A minibinder against Streptomyces PemK, swap by swap

The binder covered a patch of the Streptomyces growth inhibitor PemK where strands and loops presented prolines, histidines, a leucine and acidic side chains.

Target sequence: MAVRRWDASRGGPRLAGAAHRPAPGEIWLAMVPLREDPARQLRHYCVVLAVHPGHAEVAQITTKDKDGRADHIRIPNDGWDKASGRAHWVEFGRTPRLVDYGMFLRSRPQGRCPAPVWRQLSRQVG

Starting binder, 84 residues: MPYRPLTREERRILRAAFRYIIRRYRRRHGGRPLSRYEQLYAVYYMYRAALRNPRIRARLRRNPEDAIVIYEALKRLLRRYLAQ

On the binder's second helix, R36 formed a salt bridge with PemK's D100, Y37 touched its P38, and L40, Y41 and Y44 gathered around its L98. The fourth helix covered the target's H52, P53 and H55.

All structures and outcomes here were computed, not measured. Each mutant was made from the best design so far, the incumbent, and compared with it; swaps always name binder residues.

1. The Y37N, Q39K, I68E form was predicted to grip the target far more tightly. Y37 had only leaned on PemK's P38. In a shifted pose, N37 packed against the target's P33 and hydrogen-bonded to its Q41 and P38 backbone, a good use of a small amide. Binder K39 made no steady contact, and E68, like isoleucine, touched the target's P53. The new bonds plausibly helped, but credit was shared, and all three swaps were kept.

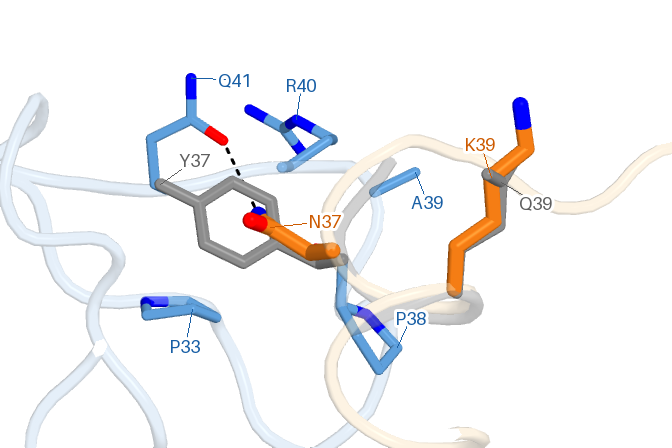
Y37N and Q39K near target P33, P38 and Q41, overlaid on the new pose, with old side chains gray, new ones orange and target residues blue. Throughout, dashed lines are the polar contacts of just the one model drawn; the text goes by what most predictions agree on, which may be fewer bonds.

2. Next to the incumbent, Y44R, R57L, E68F was predicted to bind far worse. No reliable pose emerged. The swaps removed Y44, which had hydrogen-bonded to PemK's E57 and packed on its L98, and E68, which had touched its P53. Either loss could have mattered; binder R57 had made no steady contact.

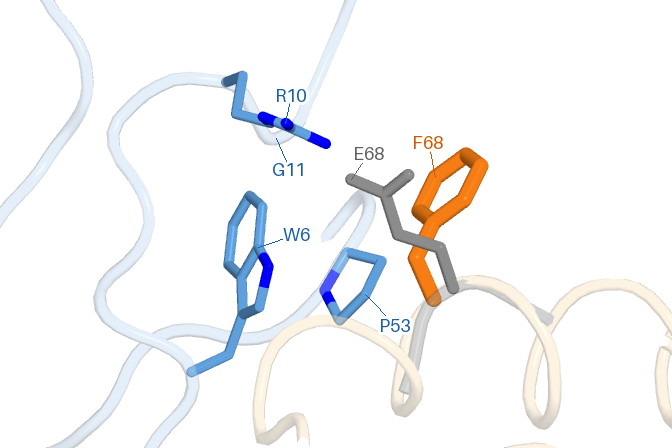
E68F overlaid on the incumbent's pose, near target W6, R10 and P53.

3. The E68K mutant showed much poorer predicted binding. Lysine lost glutamate's contact with PemK's P53, and the pose moved. With the target's R10 nearby, a positive charge may have been unwelcome.

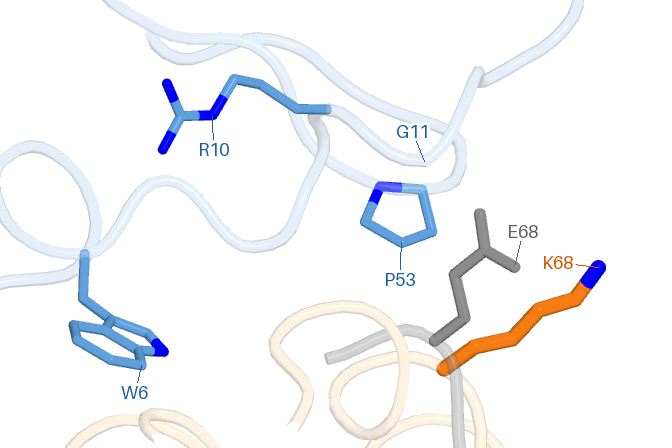
E68K with target W6, R10 and P53.

4. With Y44N, R61E and P64Y, modelled binding went down sharply. The complex could not be placed with confidence. Binder R61 and P64 had made little or no contact, so suspicion fell on asparagine being too short to replace Y44 against PemK's E57 and L98.

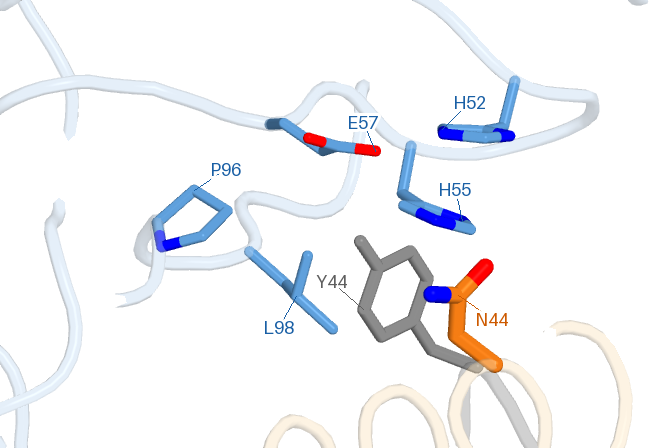
Y44N overlaid on the incumbent's pose, near target H55, E57 and L98.

5. The Y25F, G31D, E68D form was predicted to hold on far less tightly. Positions 25 and 31 had no steady contact before or after. D68 still touched PemK's P53, but the pose shifted and binder Y44 lost its hydrogen bond to the target's E57. Keeping the negative charge was not enough in this combination.

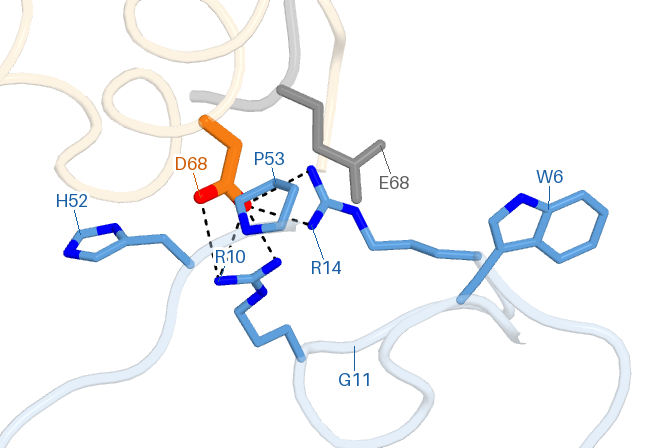
E68D with target R10, R14 and P53.

6. Against the incumbent, S35V was expected to bind worse. In the loop before the second helix, valine touched PemK's A39 just as serine had, and binder Y44 even gained contact with the target's H55. The contacts did not explain the drop.

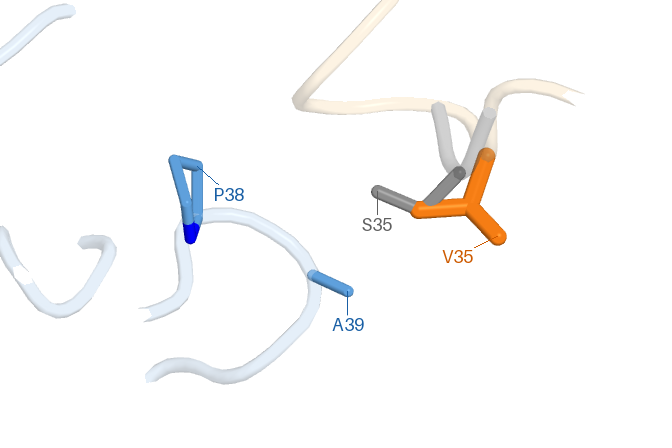
S35V beside target P38 and A39.

7. N37L showed far poorer computed binding. Leucine's side chain could not make asparagine's hydrogen bonds to PemK's P38 and Q41, and it ended up against the target's H52 in a different pose. This suggested that those bonds helped position the binder.

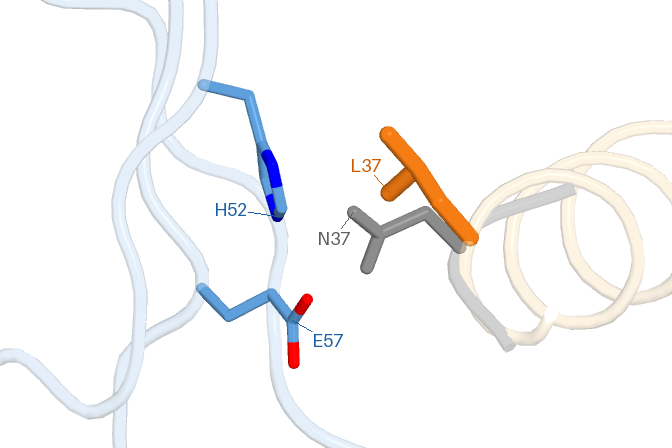
N37L near target H52 and E57, with the old binder overlaid on the new pose.

8. For E38W, Y41R and E68Q, predicted binding fell steeply. No dependable pose remained. Binder E38 had only grazed the target, and E68 had touched its P53, but Y41 had packed against PemK's P33, R97 and L98 and hydrogen-bonded to the L98 backbone. Losing that ring was a plausible cause, though not an isolated one.

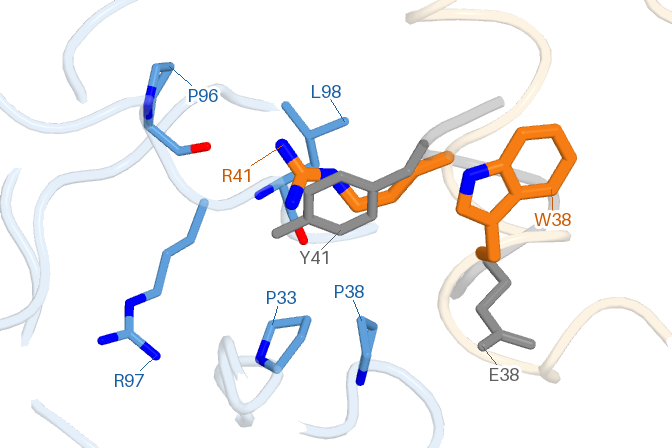
Y41R and E38W overlaid on the incumbent's pose, near target P33, P38 and L98.

9. The Y45K, L51K, P64T form had a far weaker predicted grip. Its placement was uncertain too. The original residues had been peripheral, with L51 against PemK's M1 and the others brushing its T95 and W6. The swaps may instead have unsettled the binder's own fold.

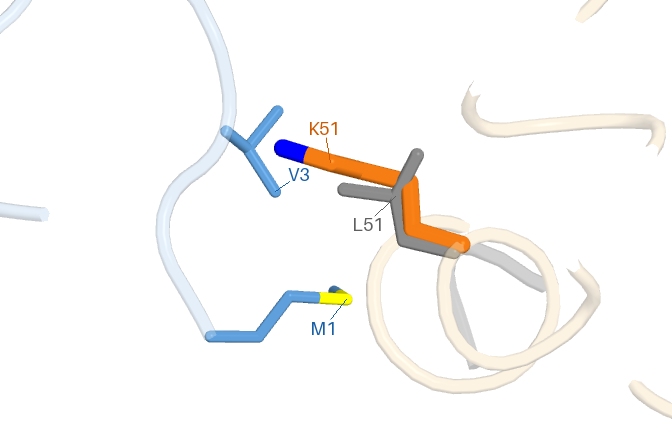
L51K overlaid on the incumbent's pose, near target M1 and V3.

10. Compared with the incumbent, Y44H was predicted to bind better. Histidine kept tyrosine's packing on PemK's E57 and L98, added its H52 and H55, and hydrogen-bonded to H55 instead of E57. A compact polar ring apparently suited this histidine-lined spot. This mutant became the incumbent.

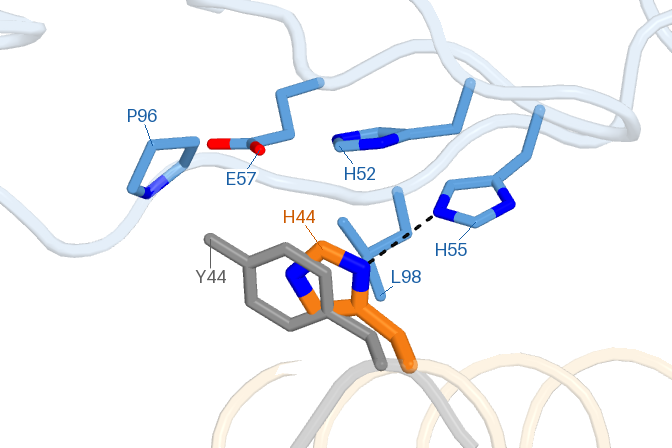
Y44H among target H52, H55, E57 and L98.

11. S35N, R36M, N63A showed much poorer modelled binding. Binder N35 still touched PemK's A39, and position 63 lost only a glancing contact. M36 packed against the target's M103 but gave up arginine's salt bridge to its D100, probably a poor trade.

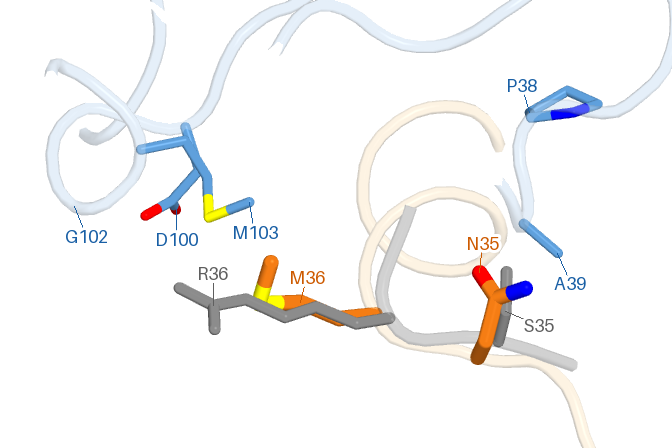
S35N and R36M near target A39, D100 and M103.

12. With N37V, Y45Q and R62Q, predicted binding dropped a long way. Like leucine before it, binder V37 lost the hydrogen bonds to PemK's P38 and Q41 and met its H52 in a different pose. Neither new glutamine made steady contact.

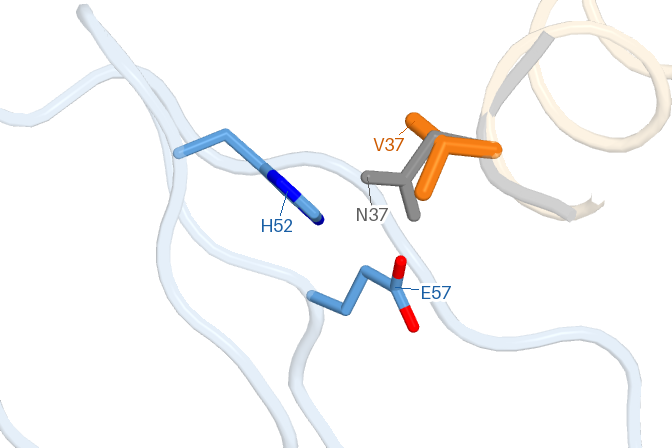
N37V near target H52 and E57, with the old binder overlaid on the new pose.

13. The N37W form was predicted to grip far less tightly. No trustworthy pose was found. The bulky indole presumably could not reproduce asparagine's close polar fit with PemK's P38 and Q41.

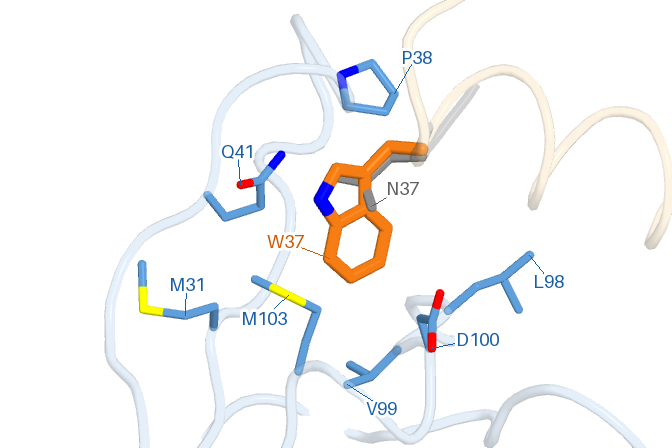
N37W with target P38, Q41 and M103.

14. Beside the incumbent, R36A, N37F, Y71F was expected to bind far worse. Binder F71 kept tyrosine's packing on PemK's H52, P53 and H55, and F37 touched its P33 and P38. However, the pose shifted, and both R36's salt bridge and N37's hydrogen bonds were gone, which likely outweighed the packing.

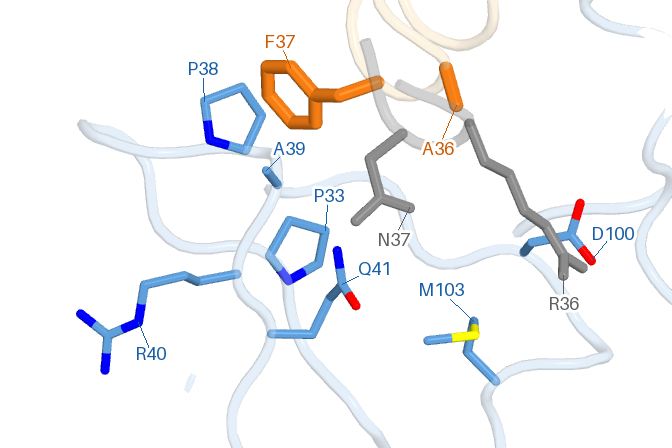
N37F and R36A near target P33, P38, Q41 and D100.

15. E38W, Y41G, H44K showed far poorer predicted binding. The model gave no convincing pose. Replacing binder E38 removed a like charge near PemK's D37, but any benefit was probably swamped by losing both rings, Y41 and H44, from the target's L98.

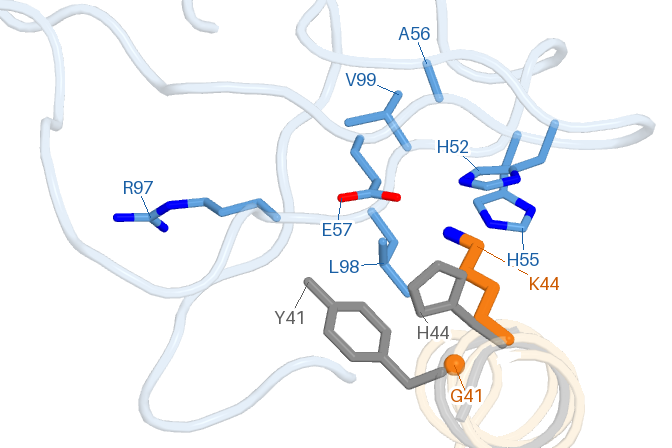
H44K and Y41G overlaid on the incumbent's pose, near target H55, E57 and L98.

16. With L14V, computed binding stayed about level. Neither side chain at this first-helix position made steady contact with the target. The incumbent stayed.

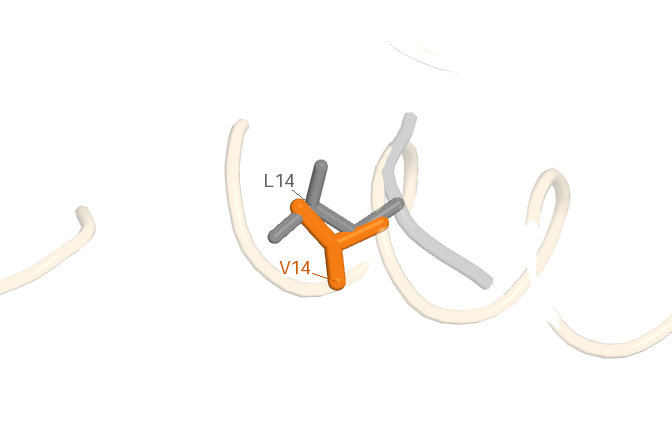
L14V, with no target residue close enough to draw.

17. The N37W, E65F, A67I form was predicted to hold the target far more loosely. Binder W37 spread across PemK's P38, A39, Q41, D100 and M103, while F65 kept contact with its W6 but not R5, and I67 packed on its P53. Yet asparagine's hydrogen bonds vanished, and the shifted pose pulled binder L40 off the target's L98. Broader contact evidently did not compensate.

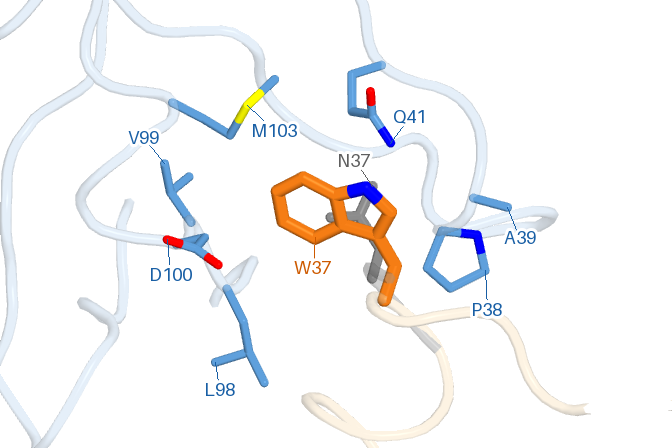
N37W with target P38, Q41, D100 and M103.

18. Next to the incumbent, F18A, H29Y, R48K was predicted to bind better. None of the old residues had steadily touched the target, and among the new ones only Y29 brushed its P38. The contacts offered little explanation, and no swap could be singled out. All three were kept.

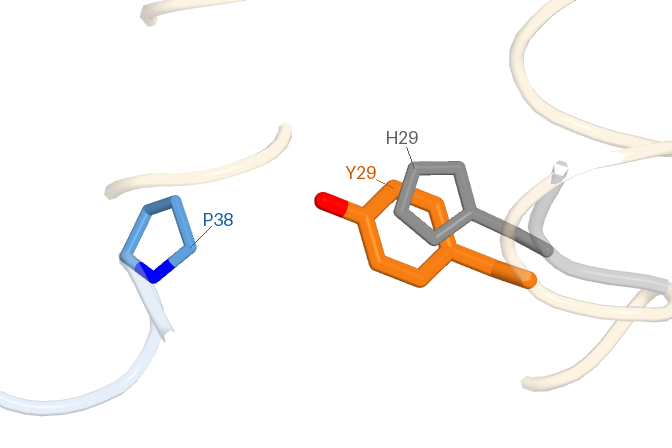
H29Y near target P38.

That last mutant was the best overall, with a confidently modelled interface and far better predicted binding than the start. It carried F18A, H29Y, Y37N, Q39K, Y44H, R48K and I68E.

Final sequence: MPYRPLTREERRILRAAARYIIRRYRRRYGGRPLSRNEKLYAVHYMYKAALRNPRIRARLRRNPEDAEVIYEALKRLLRRYLAQ

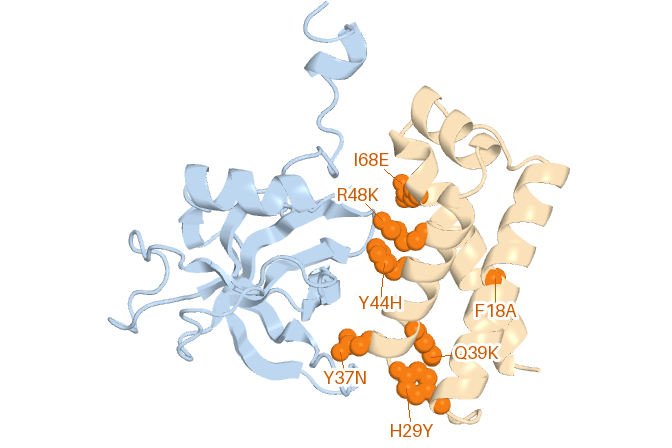
The final complex, with the target pale blue, the binder pale orange and the changed side chains as orange spheres.

The predictions favored a second helix with well-placed polar groups around a packed center. Binder position 37 wanted asparagine, bonding to PemK's Q41 and P38 backbone, and position 44 preferred histidine to tyrosine beside the target's H52, H55 and E57. The best design also kept R36 paired with the target's D100, L40 and Y41 on its L98, and A67, E68 and Y71 over its P53, although most of these were never tested alone.

The swaps to avoid, by the same predictions, were hydrophobic or bulky residues at binder position 37, lysine at 68 and valine at 35. Combinations that removed R36 or the rings at 41 and 44 also fared badly, and extra packing did not appear to replace the lost polar contacts.